# Substitutions in a minibinder against a putative pre-16S rRNA nuclease

The target was the putative pre-16S rRNA nuclease of *Streptococcus pyogenes* serotype M2.

Target sequence: MRIMGLDVGSKTVGVAISDPLGFTAQGLEIIKIDEEKAEFGFTRLEELVKQYQVEQFVIGLPKNMNNTNSPRVDASITYGNHIEHLFGLPVHYQDERLTTVEAERMLIEQADISRGKRKKVIDKLAAQLILQNYLNRNF

Starting binder sequence: DPENDITVEVTLRFSEDSWLVQRFDWRGGRLSGRIIGARARSEEEAEEDRLILIIMKRLIEERIRRYLQ

Modelled complex:
């Protein structure tokens, strides 16, 4: 069961892939893009989807903590709509607030580290967190 | 057998040349995790990798417990 997790930003798309059993999220690639130049990395994504025989997608929604949509939420949904049309595969969305809050709590409980360092670590894991939390919730 | 040993490996890739591999072993109802490989990680990133292990261990433990339920 091959599920691809995507962390859509303006300069990169973080890509994670489930193992064949759908048990773990694996970090696969960080695709460089340029949203301002309409370079969205779809050619590279097509190669990865074919290589891993991807069956569906999970895209993170970077909502504001007060449950309002940010401009990045609209960009993520637009990206997902393009992917759905391009591949004809299901696209699911994962609210990143829950994954961010859970990850933050884990770090606070386990280590005495600054808020800035916690955020830096969590941001590096974005695609993996999106996909792993999706797997944990649905399987 | 509900206490079957489970081993999983998780790769986190930050660039073509920069990656981290974690191994998790579920044995006797307990999960342990460690970094078994890393490439092109600075000293600061190596410290961050230990924090990453904390997060991933919790998430993998949750996945295993759900699988065994």
């Amino acid at each position: 069961m091959r599920i691809m997790g995507l962390d859509v930003g303006s300069k990169t798309v973080g890509v994670a892939i489930s193992d064949p059993l759908g048990f773990t999220a694996q970090g696969l690639e960080i695709i460089k893009i340029d949203e301002e130049k309409a370079e969205f990395g779809f050619t590279r994504l097509e190669e990865l989807v074919k290589q891993y025989q991807v069956e569906q997608f999970v895209i993170g929604l970077p909502k504001n903590m007060n449950n309002t949509n940010s401009p990045r939420v609209d960009a993520s949904i637009t990206y997902g709509n393009h992917i759905e049309h391009l591949f004809g595969l299901p696209v699911h969305y994962q609210d990143e607030r829950l994954t961010t809050v859970e990850a933050e709590r884990m770090l606070i409980e386990q280590a005495d580290i600054s808020r800035g360092k916690r955020k830096k670590v969590i941001d590096k894991l974005a695609a993996q967190l999106i996909l792993q939390n999706y797997l944990n919730r649905n399987f | 057998d509900p206490e079957n040993d489970i081993t999983v490996e998780v790769t986190l890739r930050f660039s073509e040349d920069s990656w981290l591999v974690q191994r998790f072993d579920w044995r006797g109802g307990r999960l342990s995790g460690r970094i078994i490989g890393a490439r092109a990680r600075s000293e600061e990133e190596a410290e961050e990798d230990r924090l990453i292990l904390i997060i991933m261990k919790r998430l993998i433990e949750e996945r295993i417990r759900r699988y065994l339920q």

All structures were computer models, and all effects on binding were predicted from them rather than measured.

## Thr11Asn and Glu62Arg

Thr11Asn with Glu62Arg was predicted to be a slight improvement, and this mutant became the working design. On the binder's first strand, Asn11 kept the backbone hydrogen bonds to target Gln26 and Gly27 and added a side-chain bond to Gln26. On the helix, Glu62 had only grazed the target, whereas Arg62 formed a salt bridge with target Glu102. Either substitution could have supplied the gain.

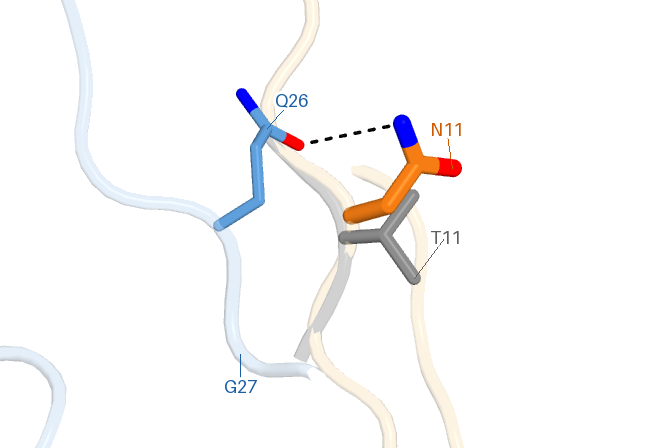
Thr11Asn beside target Gln26 and Gly27, with the old side chain gray, the new one orange and target residues blue. Here and below, any dashes link polar atoms that lie close in one sampled model; only those that persist from model to model count as bonds in the text.

## Arg50Glu

The Arg50Glu mutant had slightly higher predicted affinity than the working design and replaced it. Neither residue at this helix position made steady contact with the target. An unfavorable approach between binder Arg41 and target Lys124 disappeared, so the benefit may have been indirect and electrostatic.

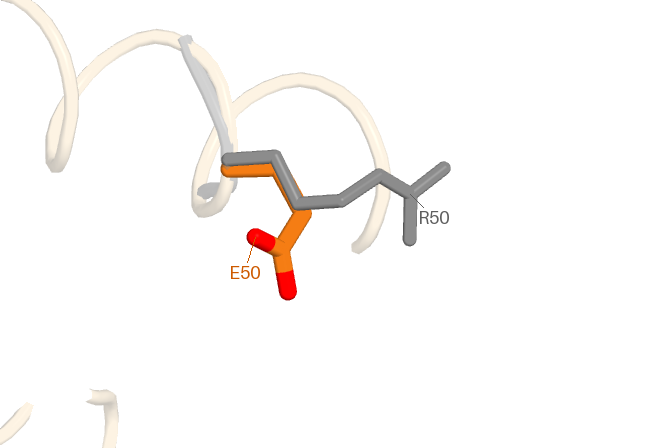
Arg50Glu, with no target residue near enough to draw.

## Arg63Met

Set against the working design, Arg63Met was far inferior in modelled binding and was dropped. From the helix, Arg63 had hydrogen-bonded to the backbone of target Gly22 and Phe23 while lying against Phe23, Asn136 and Phe139. Methionine touched target Phe23 and Thr24 but could not donate those bonds, which probably explained much of the loss.

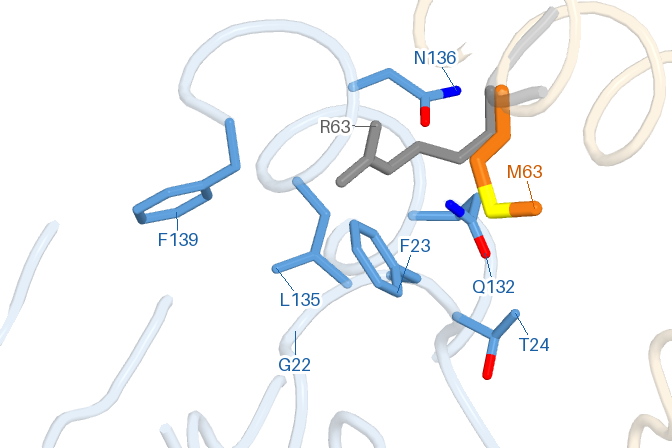
Arg63Met among target Gly22, Phe23, Thr24, Asn136 and Phe139.

## Glu47Trp and Arg66Gln

Glu47Trp with Arg66Gln, both on the helix, was a predicted setback and was not kept. Trp47 rested against target Lys117 but gave up glutamate's salt bridge to it. Gln66 still bonded to the backbone of target Asn136 and Phe139, but lost the bond to Arg137 and the packing against Phe139. The two effects could not be separated.

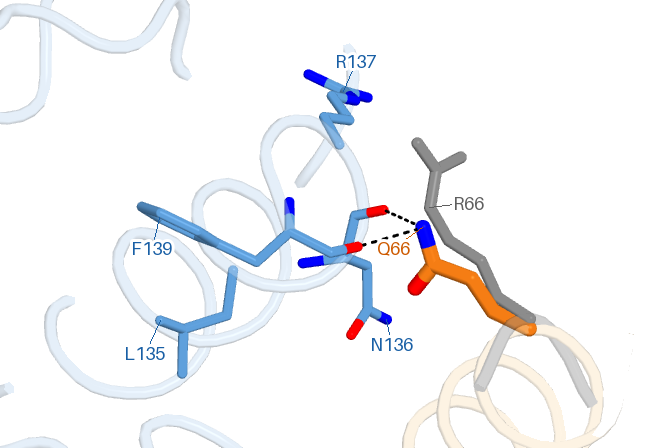
Arg66Gln beside target Leu135, Asn136, Arg137 and Phe139.

## Leu12Ser and Ser18Gln

The mutant carrying Leu12Ser and Ser18Gln had higher predicted affinity and became the working design. On the first strand, Leu12 had leaned against target Gln128, and Ser12 hydrogen-bonded to it instead, plausibly a better match for a polar amide. Gln18, on the second strand, only brushed target Lys124, where serine had made no lasting contact, though it may also have contributed.

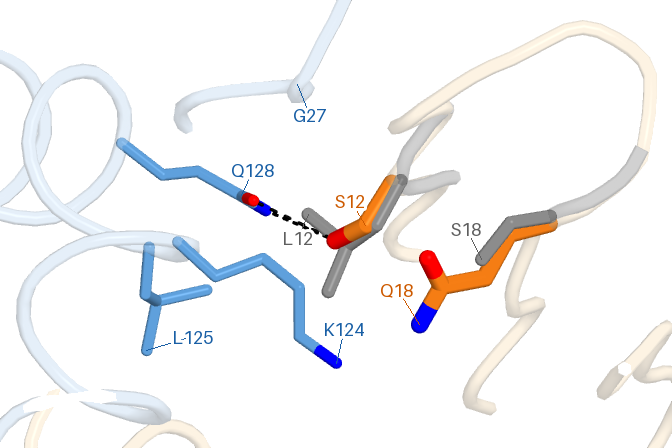
Leu12Ser and Ser18Gln with target Gly27, Lys124, Leu125 and Gln128.

## Glu3Arg and Ala46Arg

Compared with the working design, Glu3Arg with Ala46Arg was indistinguishable in computed binding and was left behind. Neither loop position 3 nor helix position 46 engaged the target before or after, which may be why the added positive charge mattered little.

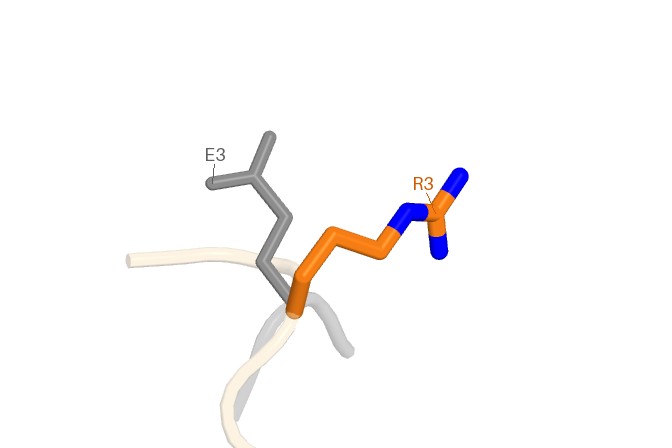
Glu3Arg, with no target residue within drawing range.

## Ile60Val

Ile60Val was predicted to be a wash and was not adopted. The shorter helix side chain nearly lost touch with target Thr24, while binder Leu59 gained contact with target Met106. Close packing at position 60 therefore seemed dispensable.

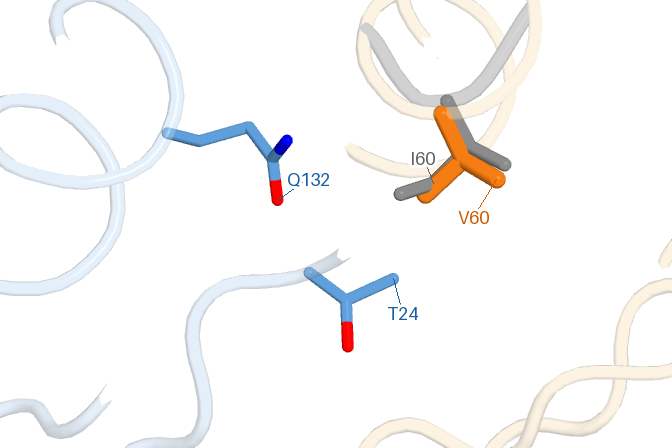
Ile60Val near target Thr24 and Gln132.

## Arg39Lys

The Arg39Lys mutant had predicted affinity similar to that of the working design, which stayed in place. The substitution preserved the charge at a third-strand position where neither side chain held on to the target.

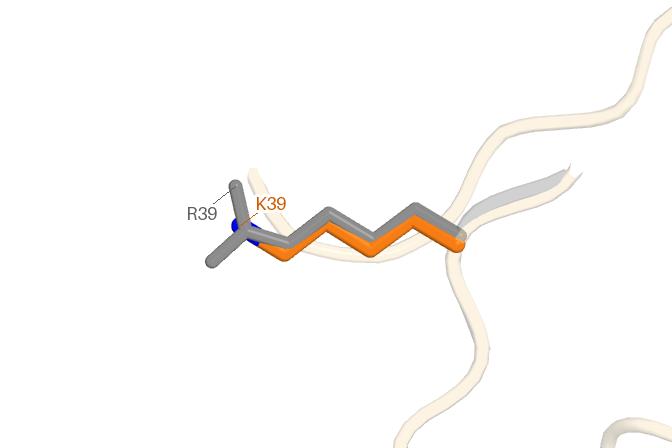
Arg39Lys, with no target residue close enough to show.

## Arg13Phe and Glu47Trp

Against the working design, Arg13Phe with Glu47Trp was far inferior in modelled binding and was discarded. Binder Arg13 had paired its backbone with target Gly27, and binder Glu47 had formed the salt bridge to target Lys117. The mutant could not be placed reliably on the target, so no new contacts could explain the result. Trp47 had now appeared in two losing mutants, but never alone.

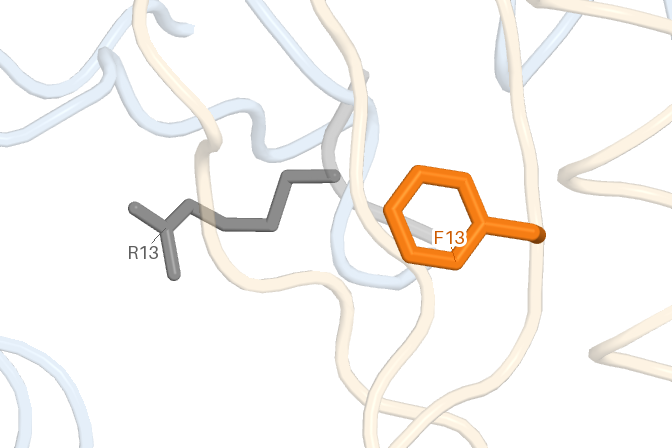
Arg13Phe, with the old binder laid onto the new pose and no target residue near enough to draw.

## Met56Asp and Arg66Ile

Met56Asp with Arg66Ile was a large predicted setback and was also discarded. On the helix, Met56 had touched target Leu125, and Arg66 had bonded to the backbone at the target's C-terminal end. No trustworthy arrangement of the new complex emerged. A carboxylate beside a leucine could be costly, and isoleucine cannot form side-chain hydrogen bonds, but neither cause was isolated.

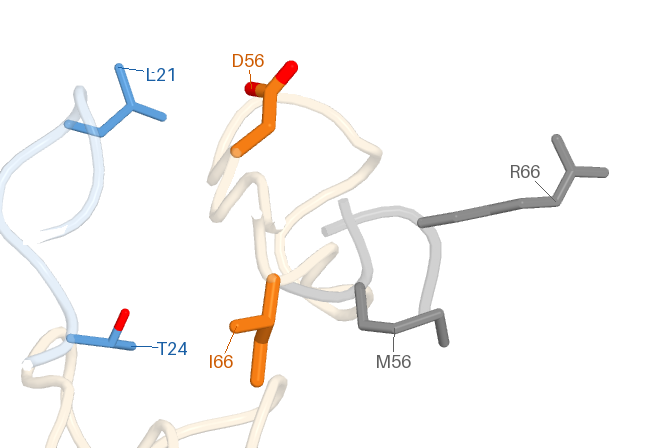
Arg66Ile and Met56Asp with target Leu21 and Thr24, the old binder laid onto the new pose.

## Ser12Leu and Ile55Val

The mutant with Ser12Leu and Ile55Val had lower predicted affinity and was not kept. Restoring Leu12 exchanged the hydrogen bond to target Gln128 for simple packing. On the helix, Val55 still met target Met106, Leu107 and Leu125 but no longer reached Ala103. The result agreed with a preference for serine at binder position 12, although the smaller valine may have shared the cost.

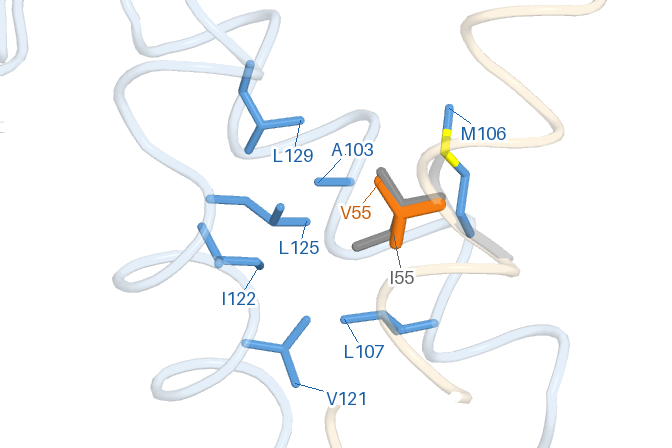
Ile55Val among target Ala103, Met106, Leu107 and Leu125.

## Asn11Ser and Phe14Gln

Asn11Ser with Phe14Gln could not be told apart from the working design in computed binding and was set aside. Ser11 lost the side-chain bond to target Gln26 but kept the backbone bonds. Further along the strand, Gln14 stayed against target Lys124 and lost Ile30. A new salt bridge from binder Glu16 to target Lys32 may have offset these losses, along with that of the bridge from binder Glu47 to target Lys117.

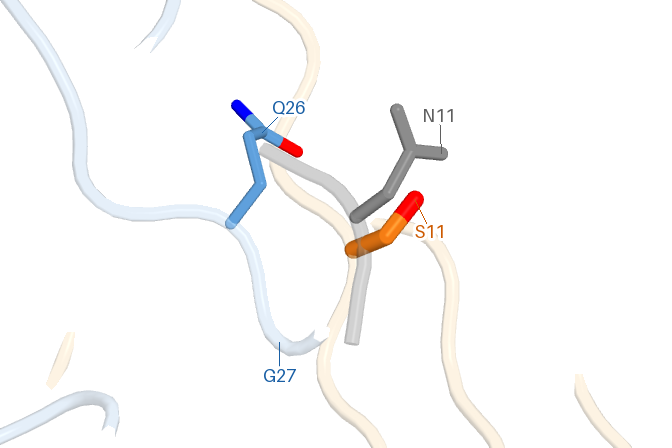
Asn11Ser beside target Gln26 and Gly27.

## Ile52Val and Arg62Gln

Ile52Val with Arg62Gln was expected to be a wash, and neither helix substitution was retained. Val52 still reached target Leu125. Gln62 replaced the salt bridge to target Glu102 with hydrogen bonds to Glu102 and Asn136, suggesting that a neutral polar side chain could serve there.

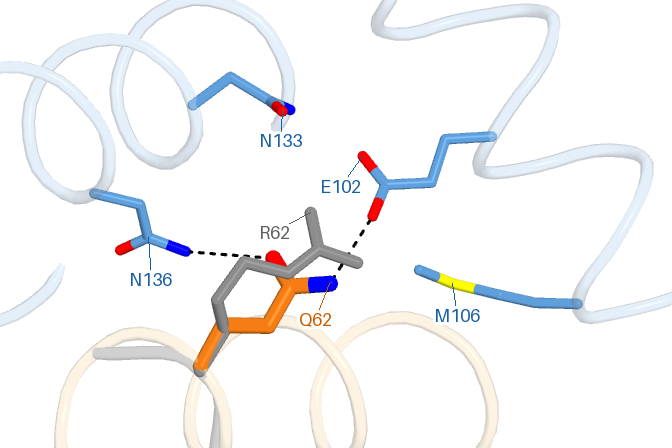
Arg62Gln with target Glu102, Met106, Asn133 and Asn136.

## Met56Tyr

The Met56Tyr mutant had similar predicted affinity and was not carried forward. Tyrosine traded methionine's contact with target Leu125 for packing against Gln128 and Gln132, and hydrogen-bonded to target Gln128 and the Ala25 backbone. The site evidently had room for a ring, but the new bonds brought no net gain.

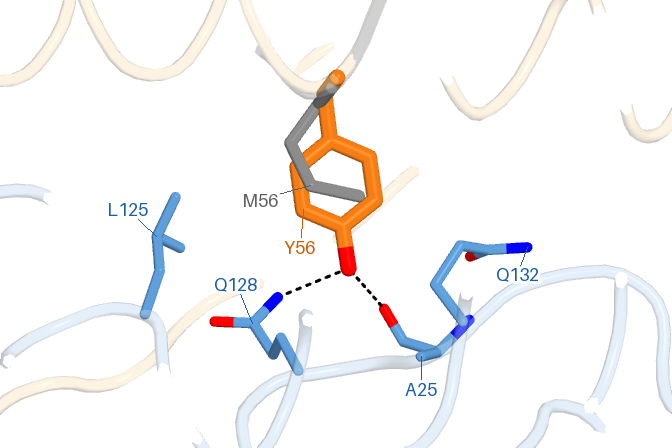
Met56Tyr among target Ala25, Leu125, Gln128 and Gln132.

## Ile54His

Set beside the working design, Ile54His was indistinguishable in modelled binding and was passed over. Histidine kept this helix position's contact with target Gln110 and added hydrogen bonds to it and to the Met106 backbone. Losses elsewhere, including the contact of binder Val8 with target Phe23, may have cancelled any benefit.

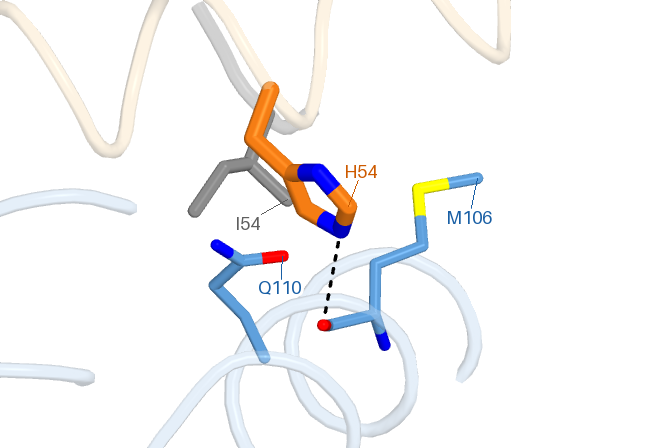
Ile54His beside target Met106 and Gln110.

## Val10Leu and Arg66Gly

Val10Leu with Arg66Gly was a predicted wash and was not adopted. On the first strand, Leu10 sat against target Thr24 as valine had, while Gly66 gave up all of arginine's target contacts. Unless Leu10 compensated, Arg66 mattered less than its bonds implied, which shifted suspicion for the earlier losses toward Glu47Trp and Met56Asp.

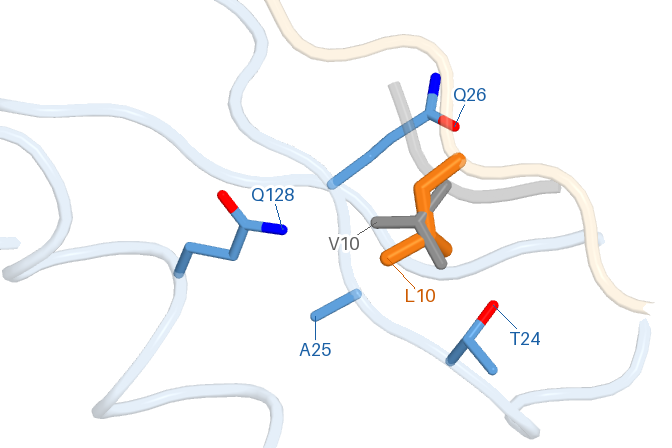
Val10Leu near target Thr24, Ala25, Gln26 and Gln128.

## Asn11Leu

The Asn11Leu mutant had about the same predicted affinity, leaving the working design unchanged. Leucine lost the side-chain bond to target Gln26 but preserved the backbone bonds to Gln26 and Gly27. As with serine, the backbone appeared to do most of the work at this position.

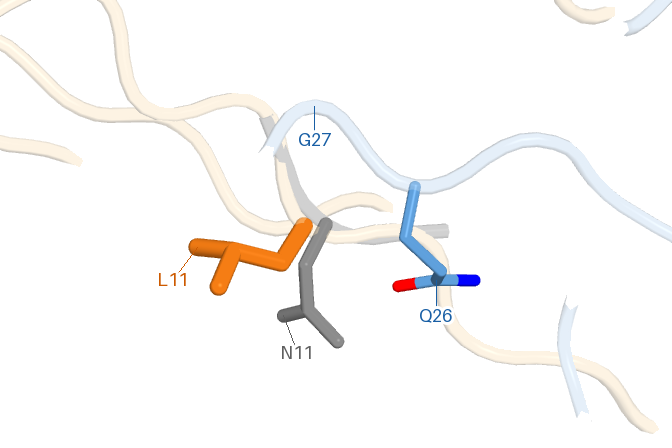
Asn11Leu beside target Gln26 and Gly27.

## Leu20Val

Compared with the working design, Leu20Val was slightly superior in computed binding and was kept. Neither side chain at this second-strand position made steady target contact. Elsewhere, binder Phe14 gained backbone pairing with target Ile30, and binder Arg13 settled against target Leu28. Valine favors strands and may have adjusted the sheet, though that remained an inference.

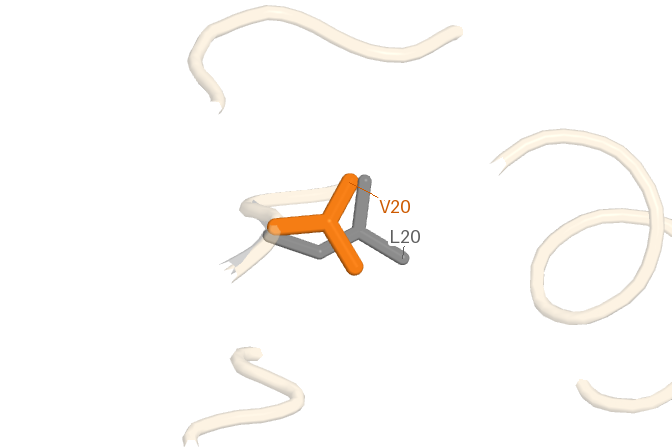
Leu20Val, with no target residue near enough to show.

## The final design

The best design carried Thr11Asn, Leu12Ser, Ser18Gln, Leu20Val, Arg50Glu and Glu62Arg. Its predicted binding was far better than that of the starting binder, and its interface was modelled with confidence.

Final binder sequence: DPENDITVEVNSRFSEDQWVVQRFDWRGGRLSGRIIGARARSEEEAEEDELILIIMKRLIERRIRRYLQ

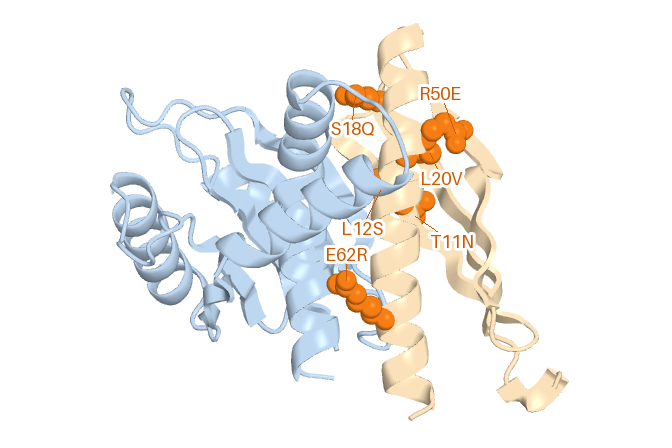
The final complex, with the target pale blue, the binder pale orange and side chains that differ from the start as orange spheres.

## What this target wanted from a binder

The predictions favored a binder strand paired along target Gln26 to Ile30, with a helix laid against the target's helices. On the strand, binder position 11 accepted varied side chains, while position 12 appeared to prefer a small hydrogen-bonding partner for target Gln128.

On the binder's helix, Arg63 had the clearest support, bonding to the backbone around target Phe23. Binder Leu51, Ile52, Ile55 and Leu59 covered a hydrophobic surface that included target Met106, Leu107, Val121 and Leu125. Binder Glu44, Glu47 and Glu48 matched target Lys117, Lys120 and Lys124, while binder Arg58 and Arg62 met target Glu109 and Glu102. Several of these positions were never varied, so their importance rested on contacts alone.

The predictions argued against replacing binder Arg63 with methionine and, less certainly because the substitutions came in pairs, against Trp47, Asp56, Phe13 and Val55. Extra hydrogen bonds from positions 54 and 56 earned nothing. The models instead favored keeping Arg63, the strand pairing and the hydrophobic face with its matching charges, with small further gains from Val20 and Glu50 outside the contact surface.